# Mutating a minibinder against a Meiothermus cupin

The target is a cupin type-2 domain-containing protein from Meiothermus sp. Pnk-1.

Target sequence: MEVFRLKYPSAPERVLSLLELEPEQWAGLKMGTVRLNKGEWVPLEGYSKHEQHELSVILSGGLEVECAGEQSMLQAGEVSLIPAGEEHRARATEDTELIWFWFGRVERVSEEDV

Starting binder: SSRRERMSFRTAGGESAEVEIEERGDRLDIHIVLGNWSREKYLAVLLALEILAVLEPRDVRVIVEYEGETVTLSRTRQ

Structure prediction before any mutation:
């Protein structure tokens, strides 16, 4: 999991780029929201895994996120990137709202078709 | 052919967003209108969209409207 801390550009710049990755695979874009009460998990049980990258913007509250065996704490104003194919789950440490984006994916190595 | 999707949401804090996404072959257009967002959270959304634009394999154009201001982020793949 990649965690990006909010930093503001210095004038005259309007946008600060935190990550540059070369896109490898075409995919549709999806966007949505999450609303969790304190102590709730997403997913409810186990872990999620999907072939899209997932960006999340924490609008309020906080999350403890497990991704590929690593834990990170997120607060309002922070952005996370869960790379495609990584197992993840999260628990709200407070009542939490976020927006998320699913997009792109990493091209798979052909040996996985054995 | 093209596909257009629209969504809107409102947070418990009263922030609102209207989002329109249009897919046209090798181009992705995203238009977002934000209402009642703090500047800090608005900049977080811009950061997320910058990251999305870097990772998106298609040509991308993002227009974000915030408190009467418009920011355009775009990337054309060579």
């Amino acid at each position: 999991m990649e965690v990006f801390r909010l930093k503001y550009p210095s004038a005259p710049e309007r946008v600060l780029s935190l990550l540059e990755l070369e896109p490898e695979q075409w995919a549709g874009l999806k966007m949505g929201t999450v609303r969790l009460n304190k102590g709730e998990w997403v997913p409810l049980e186990g872990y999620s895994k999907h072939e899209q990258h997932e960006l999340s913007v924490i609008l309020s509250g906080g999350l403890e996120v497990e991704c590929a065996g690593e834990q990170s704490m997120l607060q309002a104003g922070e952005v996370s990137l869960i790379p495609a194919g990584e197992e993840h789950r999260a628990r709200a440490t407070e009542d939490t709202e976020l927006i998320w984006f699913w997009f792109g994916r990493v091209e798979r190595v052909s040996e996985e078709d054995v | 052919s093209s596909r257009r999707e629209r969504m809107s949401f409102r947070t418990a804090g009263g922030e609102s967003a209207e989002v329109e996404i249009e897919e046209r072959g090798d181009r992705l257009d995203i238009h977002i209108v934000l209402g009642n967002w703090s500047r800090e959270k608005y900049l977080a959304v811009l950061l997320a969209l910058e990251i999305l634009a870097v990772l998106e394999p298609r040509d991308v154009r993002v227009i974000v409207e915030y408190e009467g201001e418009t920011v355009t982020l775009s990337r054309t793949r060579q």

None of these binders has been made or assayed, so every structure and every effect on binding is a prediction.

## The first strand and the helix

The binder is changed by E5K, and the predicted result is impaired binding. E5, on the binder's first strand, has no steady contact with the target, yet the mutant cannot be placed with confidence. The charge reversal may matter, but the contacts do not explain the loss. The starting design remains the baseline.

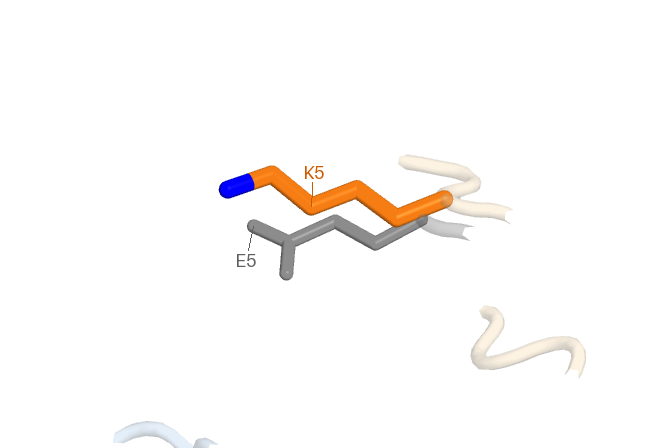
E5K on the earlier pose, with the old side chain gray and the new one orange; target residues, blue in close-ups, are too distant to appear. In every panel, a dashed line is a polar contact in that particular model; the description keeps to bonds found in a majority of the models.

Once M7D+I30V+A44G is in the sequence, affinity is expected to be lower. In the baseline, M7 on the first strand rests on target M31, I30 on the third meets target L29, and A44 in the helix grazes target L6, V57, G77 and V79. The mutant has no reliable binding position. Each mutation removes nonpolar surface, but none can be blamed separately.

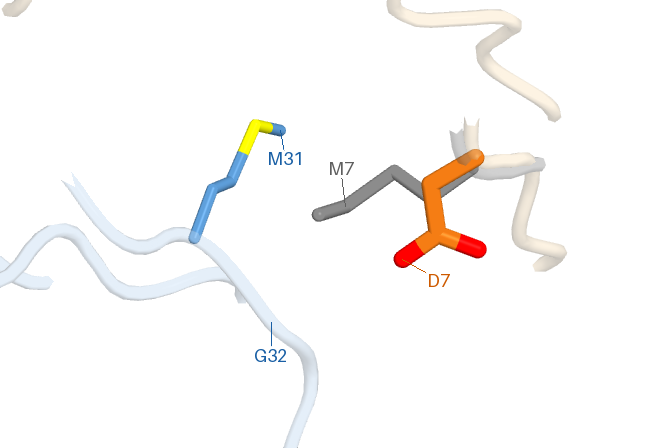
M7D on the earlier pose, with target M31 and G32.

The I51P mutant's modelled grip on the target is looser than before. I51 extends from the helix to target F4 and L55, and with proline the placement becomes uncertain. Proline lacks the backbone NH that a helix needs, so it probably distorts the helix as well as removing a hydrophobic contact.

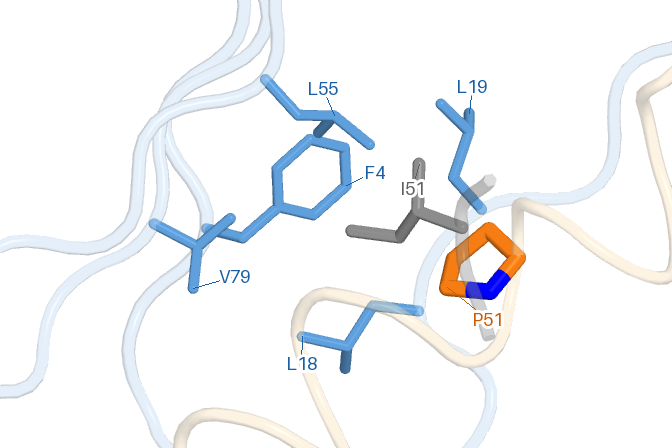
I51P on the earlier pose, with target F4, L18, L19, L55 and V79.

E50P leaves the design a weaker predicted binder. E50 only brushes target L16, yet this mutant also lacks a dependable pose. With so little contact to lose, the likelier cause is again proline's disruption of the helix.

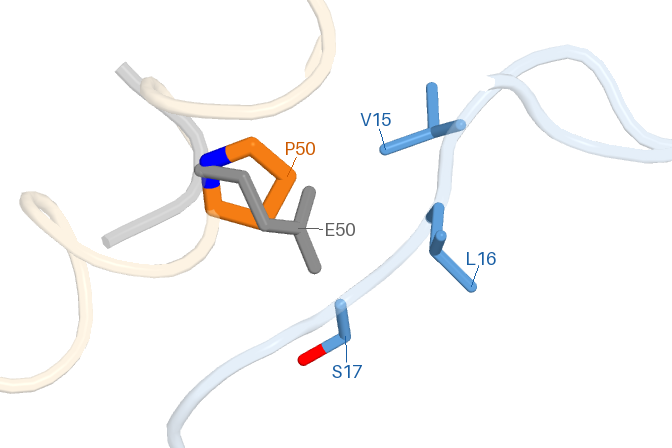
E50P on the earlier pose, with target V15, L16 and S17.

## The helix and the loop that follows it

With R6K+E56F, the computed effect is enhanced binding. In the loop after the helix, E56 only skims target A27 and F103, whereas F56 sits against both. On the first strand, R6 has no steady partner and K6 lightly touches target M1, E2 and F4. Binder R58 loses its hydrogen bond to the backbone of target A27. An aromatic ring plausibly suits this nonpolar patch better than a carboxylate, though neither mutation is tested alone. The pair enters the baseline.

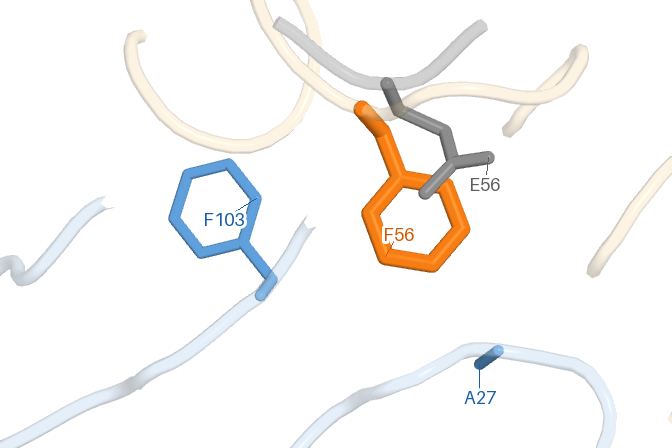
E56F with target A27 and F103, the old binder laid onto the new pose.

Once K41Y is introduced, predicted affinity is much lower. K41, early in the helix, donates a hydrogen bond to the backbone of target L59, and the mutant finds no convincing position. A rigid tyrosine ring probably cannot reproduce the reach of a flexible lysine. The baseline stays.

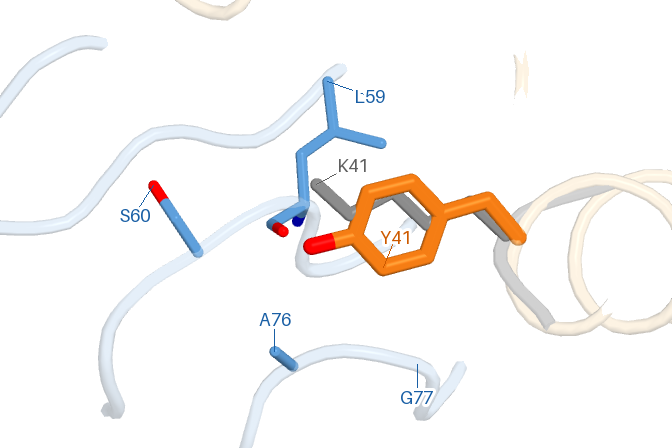
K41Y on the earlier pose, with target L59, S60, A76 and G77.

The S8V+T11W+L52W mutant's expected grip is far looser. On the baseline's first strand, S8 grazes target F4 and L6, while T11 makes a backbone hydrogen bond with target Y8 and contacts target L59. In the helix, L52 lies against target F101 and F103. No trustworthy pose emerges for the mutant. Either tryptophan could crowd an occupied site.

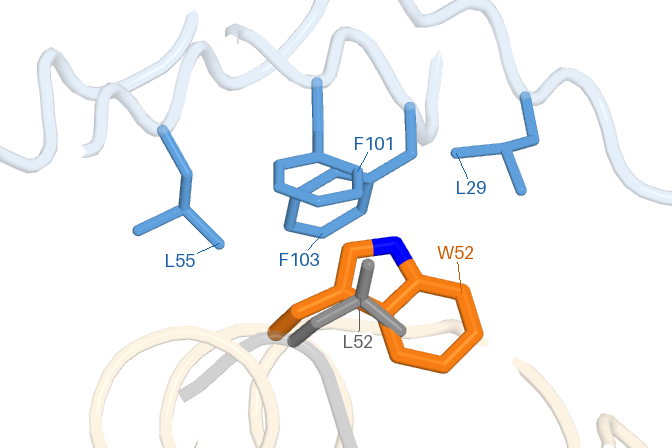
L52W on the earlier pose, with target L29, L55, F101 and F103.

E5F+K6Y+V45S makes for a weaker binder in the prediction. E5 and K6 have faint contacts near the target's N-terminus, and neither aromatic replacement finds a steady partner. In the helix, V45 skims target V57 and I99, while S45 skims only V57. The added rings seem to gain nothing, and serine offers less to nonpolar neighbours.

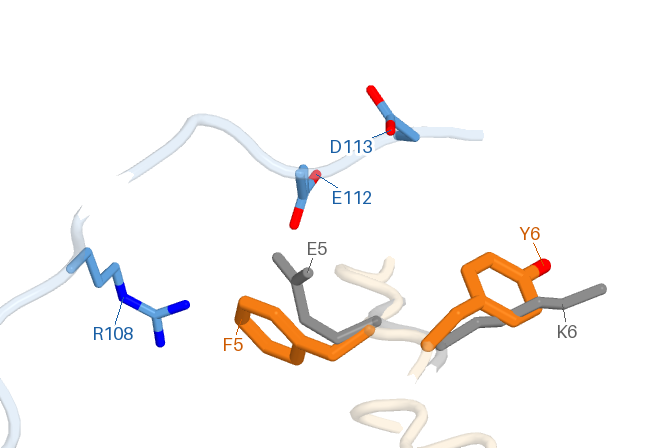
E5F and K6Y with target R108, E112 and D113, the old binder laid onto the new pose.

The binder is changed by S8V+R10K+P57R, and a large predicted impairment follows. In the baseline, S8 lightly touches target F4 and L6, R10 has a backbone hydrogen bond to target Y8, and loop residue P57 rests on target G104. The mutant's position is unresolved. Losing proline may loosen the loop, but S8V, shared with another poor mutant, is also a suspect.

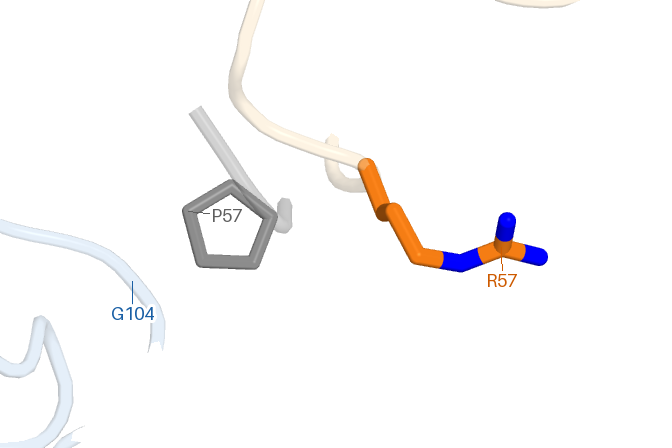
P57R on the earlier pose, with target G104.

## Helix position 44 and the strands

With A44M in place, affinity is computed to be lower. A44 sits against target G77, and methionine also reaches target L6, V57 and L59. However, the binder shifts, and its A48 loses contact with target V79. The longer side chain seems to gain its contacts at the expense of the helix's overall fit.

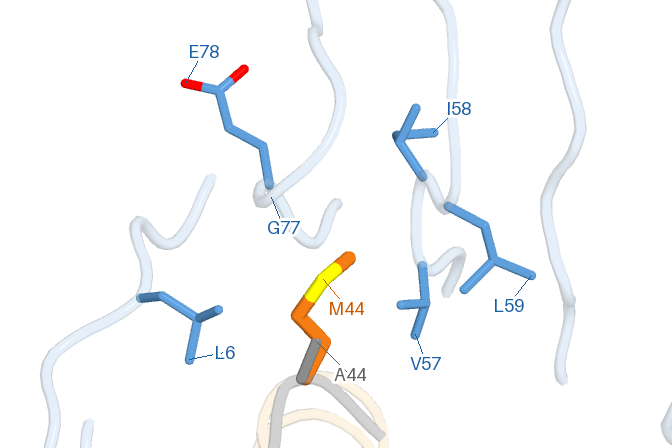
A44M with target L6, V57, I58, L59, G77 and E78, the old binder laid onto the new pose.

The I21V mutant's predicted grip is tighter than before. On the second strand, I21 only brushes target L29, whereas V21 settles against it as the pose shifts. Valine keeps the branched shape that favors strands, and being one carbon smaller may let the binder seat more closely. I21V joins the baseline.

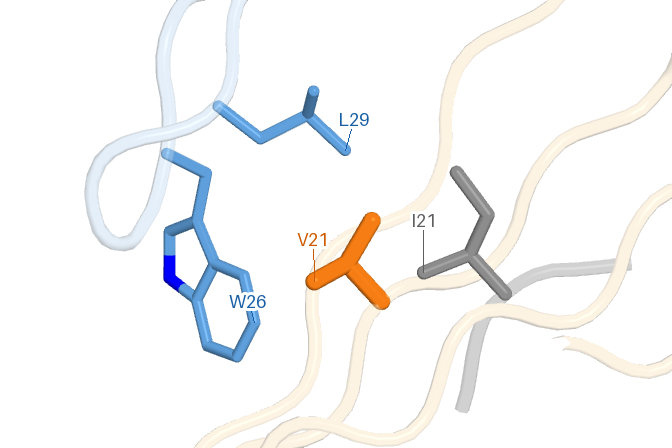
I21V with target W26 and L29.

E5K, applied to this baseline, leaves a much weaker binder by prediction. As before, E5 has no steady target partner and the lysine mutant cannot be placed reliably. The contacts again offer no explanation, and the baseline keeps E5.

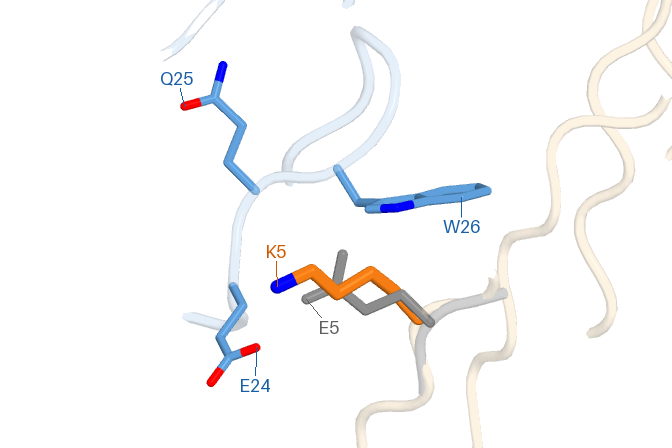
E5K on the earlier pose, with target E24, Q25 and W26.

The binder takes F9Y+A44V, and modelled binding is severely impaired. F9 on the first strand nestles against target M31, T33 and I99, while A44 skims target L6, V57, G77 and V79. The mutant has no credible pose. Tyrosine may bury a hydroxyl without a partner, and branched valine may fit the helix poorly, but the effects cannot be separated.

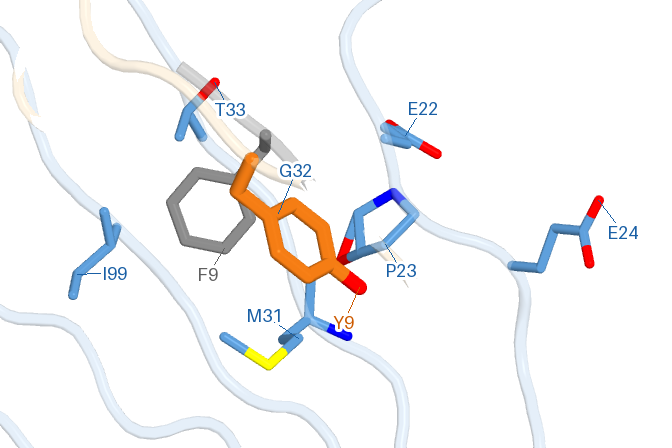
F9Y on the earlier pose, with target E22, P23, E24, M31, G32, T33 and I99.

Once M7A is in the sequence, expected affinity is higher. M7 lies on target M31, whereas in the shifted pose A7 meets target L18 and L19. A small nonpolar side chain may let the first strand approach these leucines. The aspartate tried earlier is also short, but it is charged and came with other mutations. M7A is carried forward.

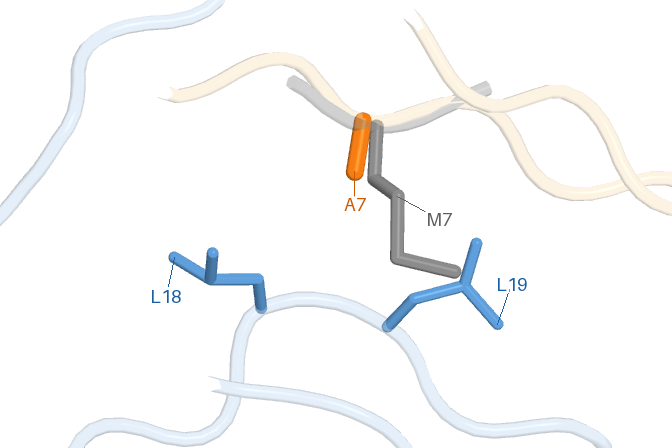
M7A with target L18 and L19, the old binder laid onto the new pose.

## The helix face and the loops

The E23D+A48M+P57Q mutant's computed grip is far looser. On the second strand, E23 leans on target W26, but D23 has no steady contact. A48 in the helix touches target V79, and M48 adds target L55, S56, V57 and F101. P57 rests on target A27 and G104, while Q57 merely grazes target W26 and R105. Binder T11 also loses target E97, and binder I30 loses target L29. The methionine may wedge the partners apart, though the other mutations cost contacts too.

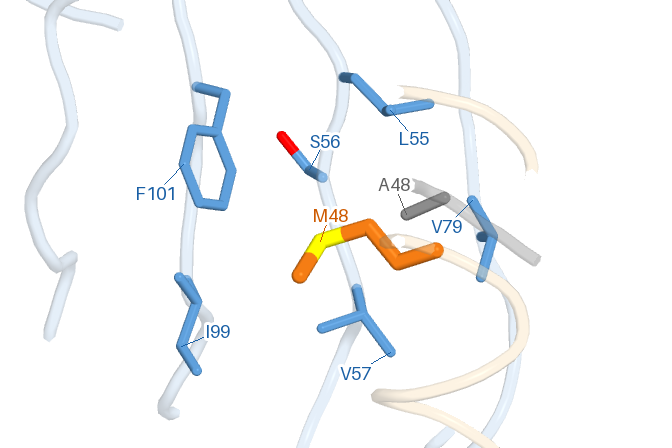
A48M with target L55, S56, V57, V79, I99 and F101.

E5R+L47E yields a weaker predicted binder. In this baseline E5 contacts target L19, and R5 has no steady partner. Helix position 47 still meets target V79 as the pose shifts, but now sets a charged side chain against a hydrophobic one. Either change could be costly.

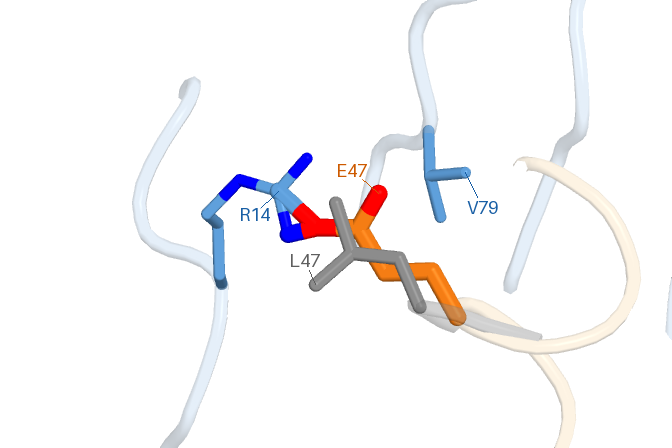
L47E with target R14 and V79.

The binder is changed by R3L+L52I+F56L, and the prediction is a large impairment. Position 3, in the opening loop, has no steady contact either way. I52 keeps the contacts of L52 with target F101 and F103 and adds target L29 and L55. L56 trades those of F56, target A27 and F103, for target W26. In the shifted pose, binder L43 gains target Y8 and binder L47 gains target L6, but binder A48 loses target V79 and binder P57 loses target A27 and G104. The new contacts apparently fail to offset the displaced loop.

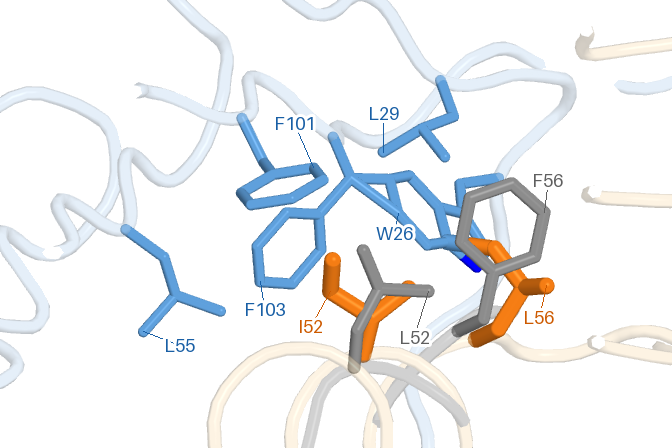
L52I and F56L with target W26, L29, L55, F101 and F103, the old binder laid onto the new pose.

With A12S+E23M+W37F in the sequence, affinity is predicted to be higher. In the loop after the first strand, S12 keeps the backbone hydrogen bond that A12 makes to target E97 and adds another to the same residue. Position 23 moves from target W26 to target P23, a nonpolar partner for methionine. In the loop before the helix, F37 touches target L59 more lightly than W37. Serine's hydroxyl suits a carboxylate and may contribute, but the credit belongs to the set, which enters the baseline.

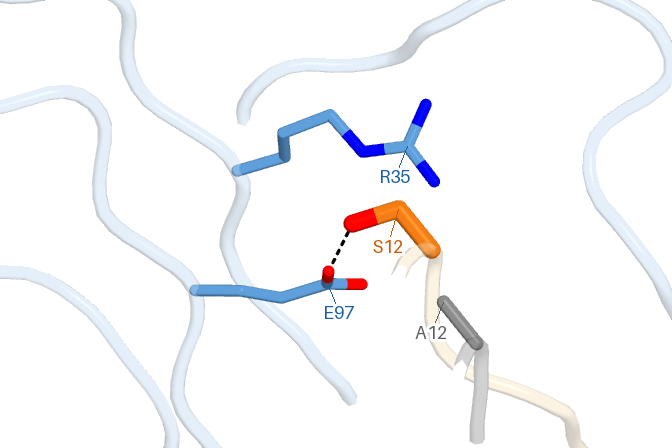
A12S with target R35 and E97.

The K6E+R10Y+L52M mutant's modelled grip is far looser than before. Positions 6 and 10 have no steady target contact before or after. L52 meets both target F101 and F103, whereas M52 keeps only F103. That loss may matter, although the strand mutations could act indirectly. The baseline is unchanged.

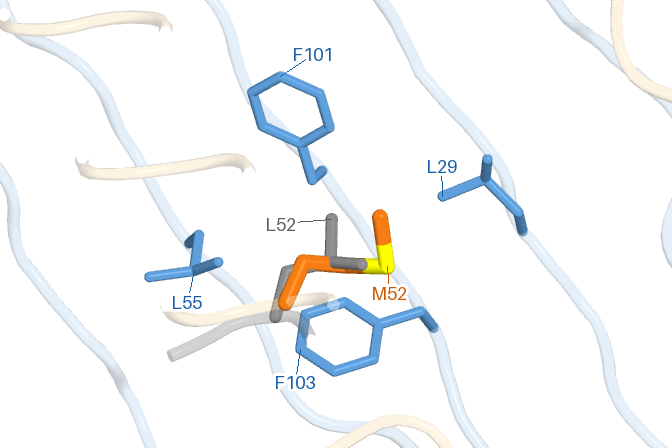
L52M with target L29, L55, F101 and F103.

## The whole interface

The best design carries R6K, M7A, A12S, I21V, E23M, W37F and E56F. It is predicted to bind far better than the starting design, with a confidently modelled interface.

Final binder: SSRREKASFRTSGGESAEVEVEMRGDRLDIHIVLGNFSREKYLAVLLALEILAVLFPRDVRVIVEYEGETVTLSRTRQ

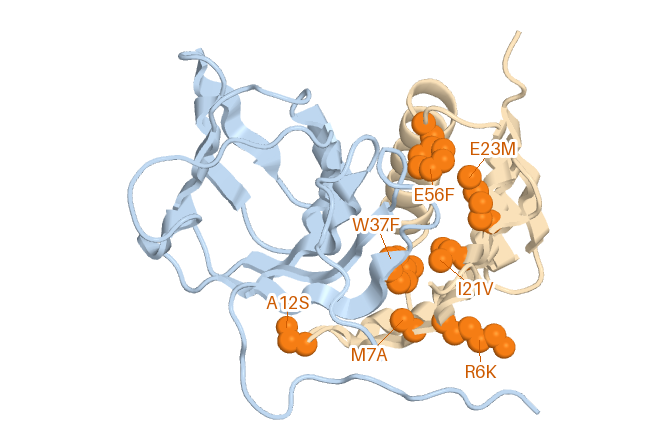
The final complex, with the target pale blue, the binder pale orange and the side chains that differ from the start as orange spheres.

The predictions favor a largely hydrophobic helix face laid across the target's strands. Binder L47 and A48 cover target V79, and binder I51 meets target L55. Binder L49, L52 and L55 cover target F101, F103 and L81 between them. Position 44, against target G77, does best as alanine. In the following loop, the favored design has an aromatic F56 on target G28 and F103, and a rigid P57 on target W26 and G104.

On the binder's strands, the predictions favor small nonpolar side chains at 7 and 21, facing target L18, L19, L21 and L29, while F9 reaches target L18, T33 and I99. Polar anchors complete the modelled interface. Binder R4 forms a salt bridge with target E2, binder S12 hydrogen-bonds to target E97, and binder S8 and K41 bond to the backbone of target K7 and L59, respectively.

The predictions disfavor proline at helix positions 50 and 51, tyrosine at 41, methionine at 44 and lysine at 5. Every mutant that replaces L52 or P57 also fares much worse, though always alongside other mutations. Extra bulk can add contacts and still lower predicted affinity, so a side chain is best judged by how the whole binder sits with it in place.